# Nanobody substitutions against ribosomal silencing factor RsfS

The target is ribosomal silencing factor RsfS from Chromobacterium violaceum.

Target sequence: MEIQEISKLAIEALEDIKGKDIIELDTSKLTSLFQRMIVATGDSNRQVKALANSVQVKLKEAGVDIVGSEGHESGEWVLVDAGDVVVHVMLPAVRDYYDIEALWGGQKPSFAVGAAKPWSAV

Starting nanobody, numbered sequentially along the chain: QWQLVESGGGLVQAGGSLRLSCTASGFRFRDYIFGWYRQTAGNEREWVAFIAVTGYTKYADSVKGRFTISRDNAKNTVYLQMNSLKPEDTAVYYCAADRGLAIFQPKYWGQGTPVTVSS

Structure prediction before any mutation:
């Protein structure tokens, strides 16, 4: 399965559970360890876990091997590692604090979905 | 096999400075995010700083303005310059590396270097 198809499925899985501010970063020119990073926000620890689980299930059903997943205990930040595609799901405060987009050189995100901007829970 | 070796820890008076080093081997250094973490007795390991593949840095609020993380890709070495040290900075300091996948739970860790700041 091509990387773009894997990314599309991951984004669809995030959309299925109402993931917010979904972005895709092209990391292929920055590291050899993976090709795409997807970042999304959930409004609660429970939603963050559900988003990550939705990604794992959808990718597994499509025959994509899940290398690993981390962060499930707290649900503040959960990672799904699909090899060439990695998915981060975070609470809004965690995402703002760590500024993960800047860690990868501040490349403009490629918005594949309708989420327009970071969410702030009120 | 991965290896991370910290050095530069020791005893220092409050207000003083130390420079920690972390030399890495057995991997393609420039592809990894590196971080410094610290642990006091009886507590969970606390994130201190990390440095991205691009050289972008981020700091915990407790050390911002006092500590500087840097990397030298040619020497496969990450540094933590610690200035204006306080007794609460006393801890075992760990270097860690990850692909950037799980900053809270880096996959690879050094053995740690103890730092003691006396008042």
């Amino acid at each position: 399965m091509e990387i773009q198809e894997i990314s599309k499925l991951a984004i669809e899985a995030l959309e299925d559970i109402k993931g917010k501010d979904i972005i895709e970063l092209d990391t292929s020119k920055l590291t050899s360890l993976f090709q795409r990073m997807i970042v999304a926000t959930g409004d609660s620890n429970r939603q963050v876990k559900a988003l990550a689980n939705s990604v794992q299930v959808k990718l597994k059903e499509a025959g994509v091997d899940i290398v690993g997943s981390e962060g499930h205990e707290s649900g503040e930040w959960v990672l799904v590692d699909a090899g060439d595609v990695v998915v981060h799901v975070m609470l809004p405060a965690v995402r703002d604090y760590y500024d993960i987009e800047a860690l990868w050189g501040g490349q403009k995100p490629s918005f594949a979905v309708g989420a327009a901007k970071p969410w702030s829970a009120v | 096999q991965w290896q991370l070796v910290e050095s530069g820890g020791g005893l220092v008076q409050a207000g003083g400075s130390l420079r920690l080093s972390c030399t890495a081997s057995g991997f393609r250094f420039r592809d990894y995010i590196f971080g410094w973490y610290r642990q006091t007795a009886g507590n969970e390991r606390e994130w201190v700083a990390f440095i991205a593949v691009t050289g972008y840095t981020k700091y915990a609020d407790s050390v911002k303005g006092r500590f500087t993380i840097s990397r030298d890709n040619a020497k496969n070495t990450v540094y933590l310059q610690m200035n204006s040290l306080k007794p609460e900075d006393t801890a075992v300091y760990y270097c860690a590396a990850d692909r950037g996948l799980a900053i809270f739970q880096p996959k690879y860790w050094g053995q740690g270097t103890p730092v003691t700041v006396s008042s």

All structures and binding effects described here are predicted by computation, and none is measured in the laboratory.

## Y32→W, Y59→F and R99→I

This design combines Y32→W in CDR1, Y59→F in CDR2 and R99→I in CDR3, and predicted binding is essentially unchanged. The substitutions enlarge one aromatic ring, strip the hydroxyl from another and remove a positive charge. Neither this design nor the start can be placed reliably on the target, so there are no contacts to compare. The starting nanobody remains the current lead.

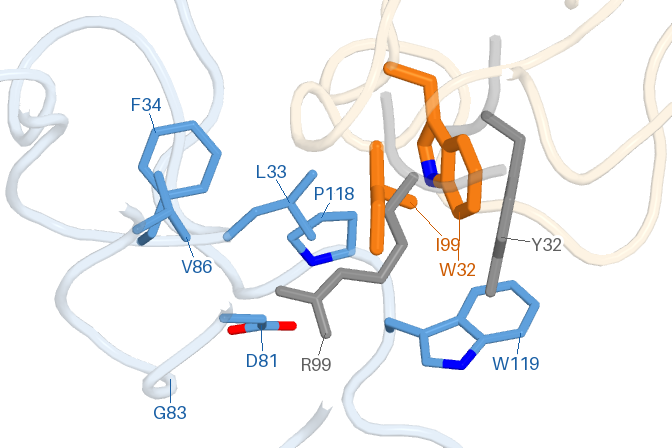
R99→I and Y32→W are shown with target L33, F34 and D81, with old side chains in gray, new ones in orange and target residues in blue. In every panel, a dashed line is a polar contact in that particular model; the discussion ignores those that don't recur across predictions.

## G100→N and L101→H

With G100→N and L101→H in CDR3, the design probably scores below the current lead. Asparagine restricts the backbone more than glycine, and histidine is more polar than leucine. Either could matter, but the binding geometry is too uncertain to say, and neither is kept.

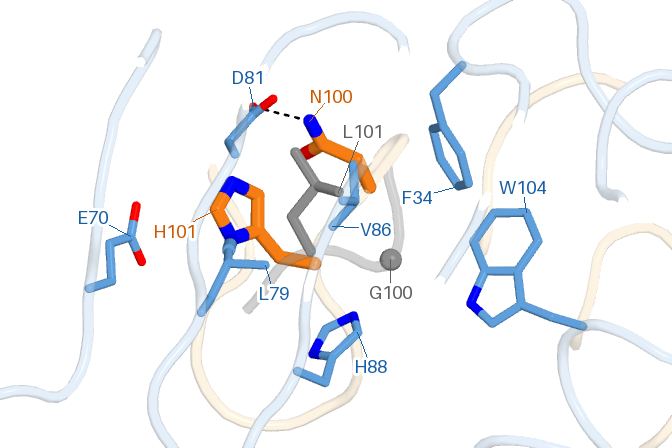
G100→N and L101→H are shown with target L79, D81 and H88.

## Q105→R

On its own, Q105→R in CDR3 leaves predicted binding about the same. The longer, positively charged side chain is not enough to give the nanobody a well-defined position on the target, and the current lead stands.

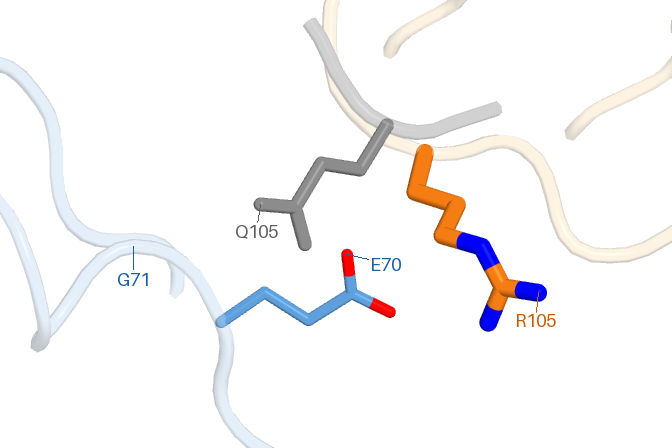
Q105→R appears with target E70 and G71.

## V53→F, T54→N and Q105→R

Joining Q105→R to the CDR2 substitutions V53→F and T54→N gives a design that scores level with the current lead. CDR2 gains an aromatic ring and an amide, yet the modelled placement stays unreliable. None of the three is adopted here.

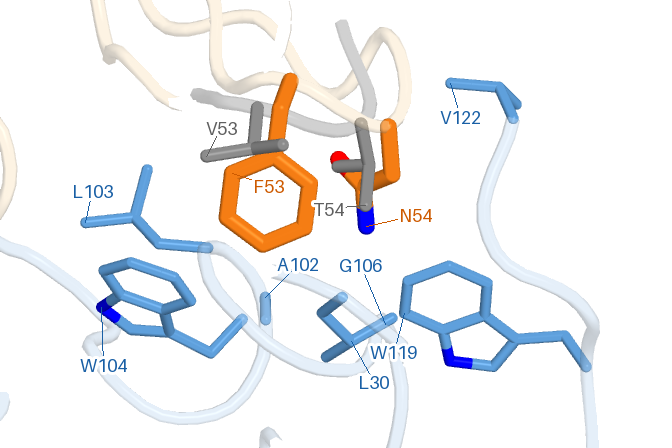
V53→F and T54→N are drawn with target L30, L103 and W104.

## T54→E, Y56→F and A102→S

Predicted binding is about unchanged by T54→E and Y56→F in CDR2 together with A102→S in CDR3. The design adds a negative charge, loses a hydroxyl in one loop and gains one in the other. It still has no dependable interface to interpret and is set aside.

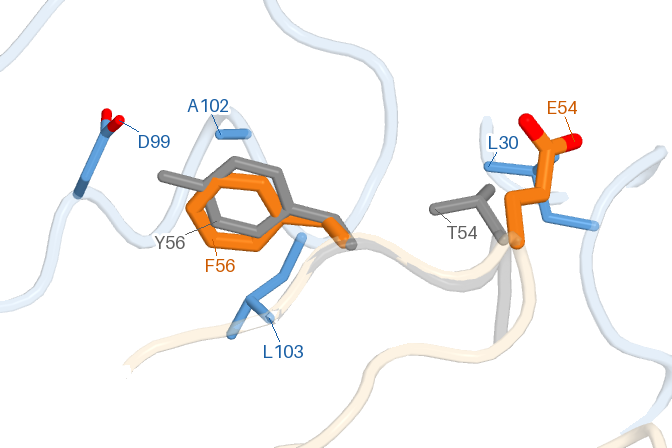
T54→E and Y56→F are shown with target L30, D99 and L103, with the old binder laid onto the new pose.

## L101→Y, I103→P and Q105→R

Three CDR3 substitutions, L101→Y, I103→P and Q105→R, are together predicted to improve binding. The nanobody now takes a defined position. Its Y101 rests against target L79 and hydrogen-bonds to target D81, its P103 sits among target W77, I100 and L103, and its R105 hydrogen-bonds to the backbone of target W77.

Proline may stiffen the loop while offering a compact ring to this hydrophobic patch, and tyrosine suits a spot where a leucine adjoins an acid. Since Q105→R alone makes no clear difference, the gain probably needs at least one of the other two. All three are carried forward in the new current lead.

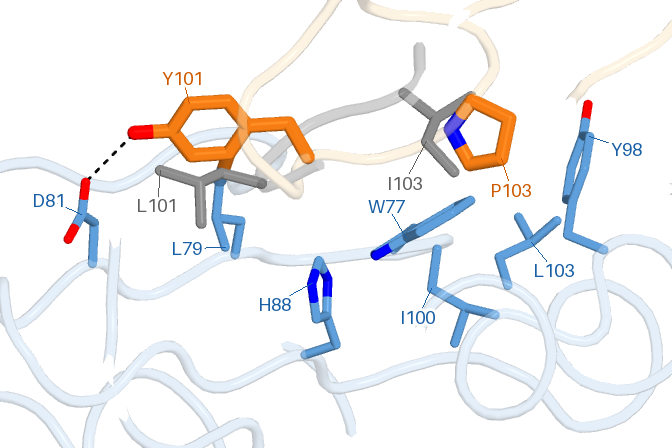
L101→Y and I103→P are shown with target W77, L79, D81, I100 and L103.

## Y32→I

The single CDR1 substitution Y32→I is predicted to impair binding. Binder Y32 lies against target L33, whereas isoleucine hardly reaches it. Binder D31 also loses its hydrogen bond to the backbone of target S32, and binder P103 parts from target I100. New contacts from CDR2, including F50 with target Y98 and K58 with target D99, do not compensate. The aromatic ring may help hold CDR1 against this target loop, and Y32 stays.

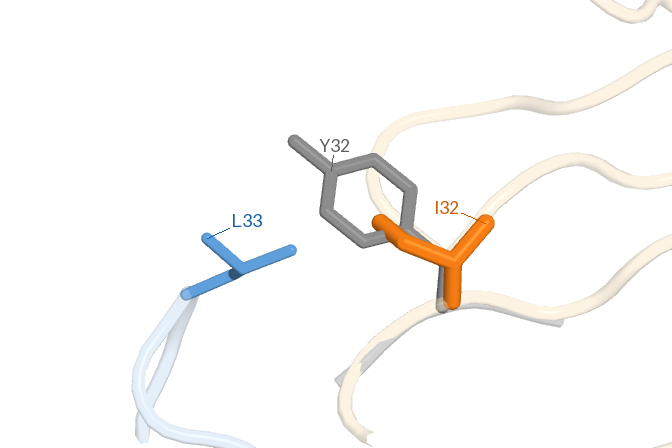
Y32→I is drawn with target L33.

## D31→I and R99→D

The design carrying D31→I in CDR1 and R99→D in CDR3 scores about the same as the current lead. Binder I31 still touches target T31 and L33, but lacks the hydrogen bonds D31 makes to target T31 and S32. At binder position 99, aspartate only grazes target L33 and F34, giving up arginine's salt bridge to target D81 and its packing and hydrogen bond with L33.

The nanobody shifts, and its Y101 leaves target L79 and D81 to bond with the backbone of target L33. Binder Y56 and K64 pick up target S120 and K117, respectively. These gains may offset the losses, but the current lead is retained.

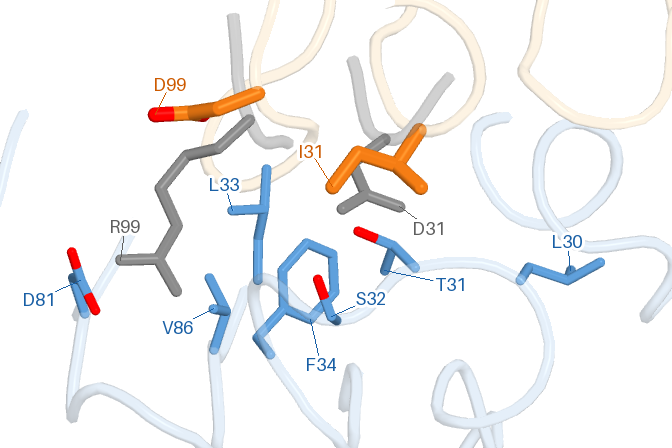
D31→I and R99→D appear with target T31, S32, L33 and D81.

## V53→F, R99→D and A102→P

Combining V53→F in CDR2 with R99→D and A102→P in CDR3 sharply reduces predicted binding. In the current lead, V53 fits against target L30 and W104, R99 pairs with target D81, and A102 touches target W77. The variant has no reliable placement and is dropped. Because R99→D is tolerated alongside D31→I, suspicion falls on the bulk of phenylalanine or on a second proline directly before binder P103, though neither is isolated.

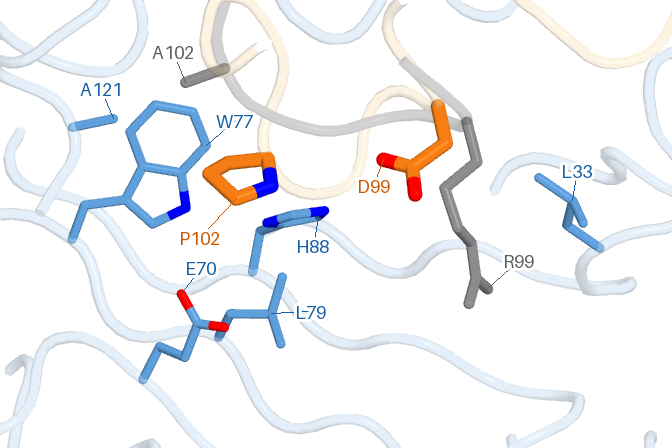
R99→D and A102→P are shown with target L33, W77 and H88, with the old binder superimposed on the new pose.

## D31→L, G100→Y and F104→Y

With D31→L in CDR1 and G100→Y and F104→Y in CDR3, the design scores below the current lead. Its position on the target becomes uncertain, so only the old contacts offer clues. Binder D31 hydrogen-bonds to target S32, the backbone of binder G100 bonds to target H88, and binder F104 lies against target W77 and Y98. A large ring replacing glycine could obstruct that close backbone approach, and an added hydroxyl may sit poorly among aromatic neighbours. The causes cannot be separated, and nothing is kept.

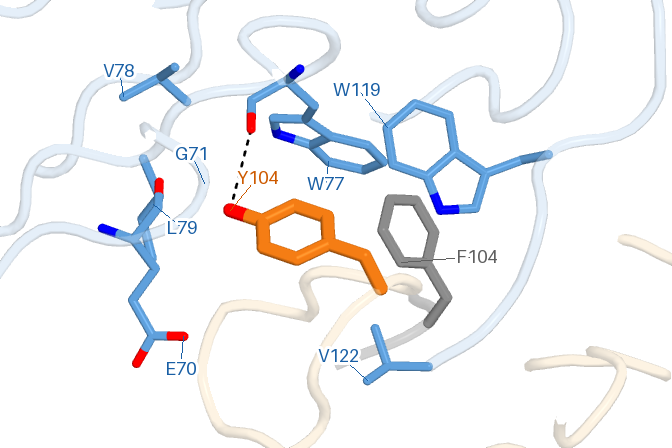
F104→Y is drawn with target E70, G71, W77 and L79.

## Y32→S, A52→P and P103→I

Y32→S in CDR1, A52→P in CDR2 and P103→I in CDR3 are predicted to impair binding severely. No dependable complex remains. Each replaced residue has a hydrophobic partner in the current lead: Y32 meets target L33, A52 meets target L103, and P103 meets the patch around target W77. Losing the aromatic ring, constraining CDR2 and removing the CDR3 proline could all contribute, and the design is discarded.

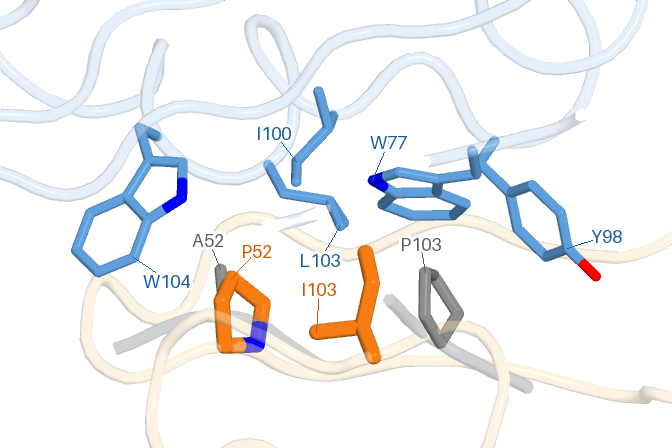
A52→P and P103→I appear with target W77, I100, L103 and W104.

## Y101→L and A102→G

The CDR3 pair Y101→L and A102→G leaves predicted binding roughly unchanged. Leucine keeps the contact with target L79 but cannot hydrogen-bond to target D81. Glycine gives up alanine's contact with target W77 and only brushes target I100 and L103. Elsewhere, binder R99 and Y56 gain packing, while binder P103, F104 and R105 lose some of their contacts.

The tyrosine hydroxyl therefore seems dispensable here, which points indirectly to P103 as an important part of the earlier CDR3 gain. The current lead keeps Y101 and A102.

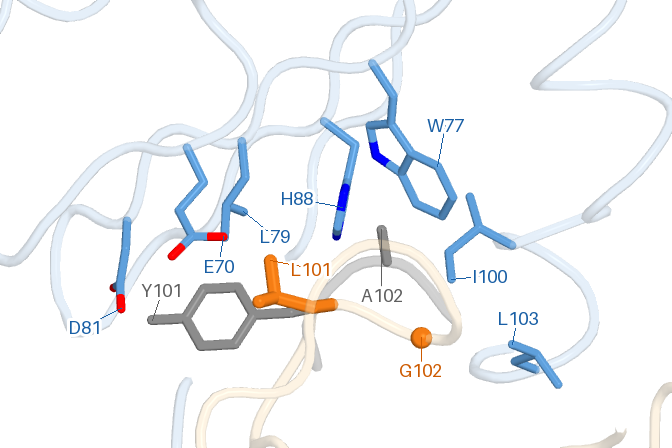
Y101→L and A102→G are shown with target W77, L79 and D81.

## D31→I and Y32→S

Changing adjacent CDR1 residues with D31→I and Y32→S gives a design that scores far below the current lead. It removes both an aspartate that hydrogen-bonds to target S32 and a ring that covers target L33, and the nanobody no longer settles in a defined position. D31→I is tolerated alongside R99→D, so loss of the tyrosine is the likelier cause, although the two losses may compound. Neither is kept.

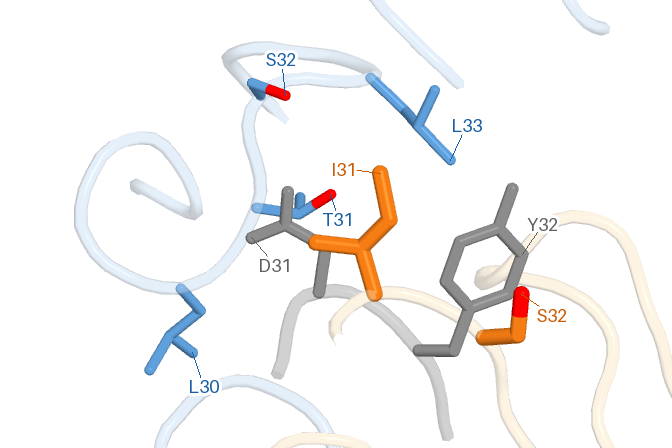
D31→I and Y32→S are drawn with target L30, T31, S32 and L33.

## Y32→I and Y56→F

Predicted binding is reduced when Y32→I in CDR1 is paired with Y56→F in CDR2. In the current lead, Y32 contacts target L33, while Y56 lies on target A102 and L103 and hydrogen-bonds to target D99. Phenylalanine lacks the hydroxyl for such a bond, and the variant cannot be placed with confidence. Y32→I is already unfavorable alone, so the cost of Y56→F is unresolved. Both tyrosines stay.

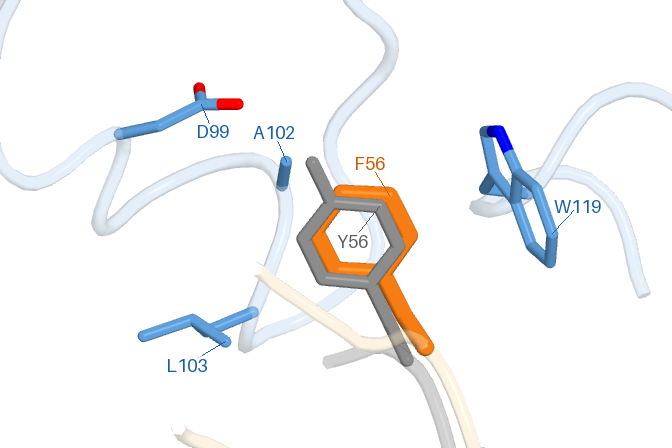
Y56→F appears with target D99, A102 and L103.

## A52→G and R99→D

A52→G in CDR2 with R99→D in CDR3 is predicted to improve binding greatly. Both positions actually lose contact: glycine scarcely reaches target L103, and aspartate forfeits the salt bridge to target D81 and the hold on target L33. The nanobody shifts, however, and its V53 forms a backbone-to-backbone hydrogen bond with target L103. Binder F50 now meets target Y98, and binder Y56 presses against target D99. In exchange, binder Y101 leaves target L79 and D81, and binder P103 leaves target I100.

Removing alanine's methyl group plausibly lets CDR2 draw closer to the target helix. R99→D brings no gain in its other combinations, which suggests that G52 matters, alone or in concert with the aspartate. Both enter the current lead.

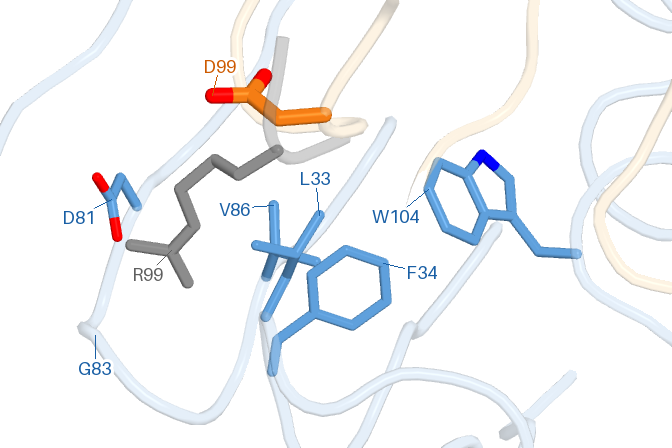
R99→D is shown with target L33, F34, D81 and W104.

## D98→G

With D98→G near the base of CDR3, the design scores above the current lead. Aspartate and glycine alike make only glancing contact with target W104, so the effect appears indirect. The pose shifts, and binder Y101 moves from target L33 and F34 to target E70 and L79, regaining its hydrogen bond to target D81. Glycine may let the loop bend more favorably, or it may help by removing a negative charge beside binder D99. The substitution is kept.

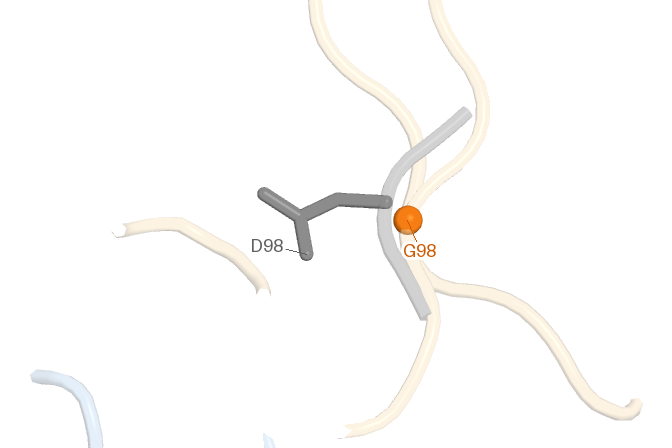
D98→G is shown with no target residue close enough to be drawn.

## The design with A52→G, D98→G, R99→D, L101→Y, I103→P and Q105→R

This combination ranks highest overall, scoring far above the start with a confidently predicted interface.

Final sequence: QWQLVESGGGLVQAGGSLRLSCTASGFRFRDYIFGWYRQTAGNEREWVAFIGVTGYTKYADSVKGRFTISRDNAKNTVYLQMNSLKPEDTAVYYCAAGDGYAPFRPKYWGQGTPVTVSS

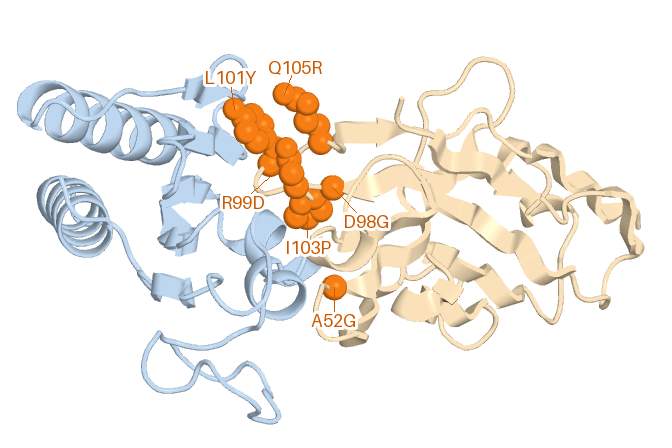
The whole final complex is shown with the target in pale blue, the binder in pale orange and the side chains that differ from the start as orange spheres.

## What the predictions favor against RsfS

In CDR3, the predictions favor a compact hydrophobic residue flanked by larger ones. Binder P103 sits among target W77, Y98, I100 and L103, while binder F104 covers target W77 and L79. Binder Y101 reaches target L79 and D81, though leucine appears tolerable there. Binder R105 forms a salt bridge with target E70, but shows no benefit alone. Glycine is favored at binder position 98, and small residues seem suited to 100 and 102, whose backbones bond to target H88 and W104.

In CDR2, they favor a close approach to the target helix carrying L103, with glycine at 52 and valine at 53. Binder F50 and framework W47 supply aromatic packing at target Y98, and binder Y56 and K58 offer a hydrogen bond and a positive charge to target D99. In CDR1, they favor tyrosine at 32 against target L33, while the hydrogen bonds of binder D31 appear more replaceable.

The clearest thing to avoid is a smaller, nonaromatic residue at binder position 32. Large rings at 53 or 100, proline at 52 or 102, and removal of P103 also accompany reduced predicted binding, though only in combined substitutions. The salt bridge from binder R99 to target D81 need not be preserved, since the highest-scoring designs do without it.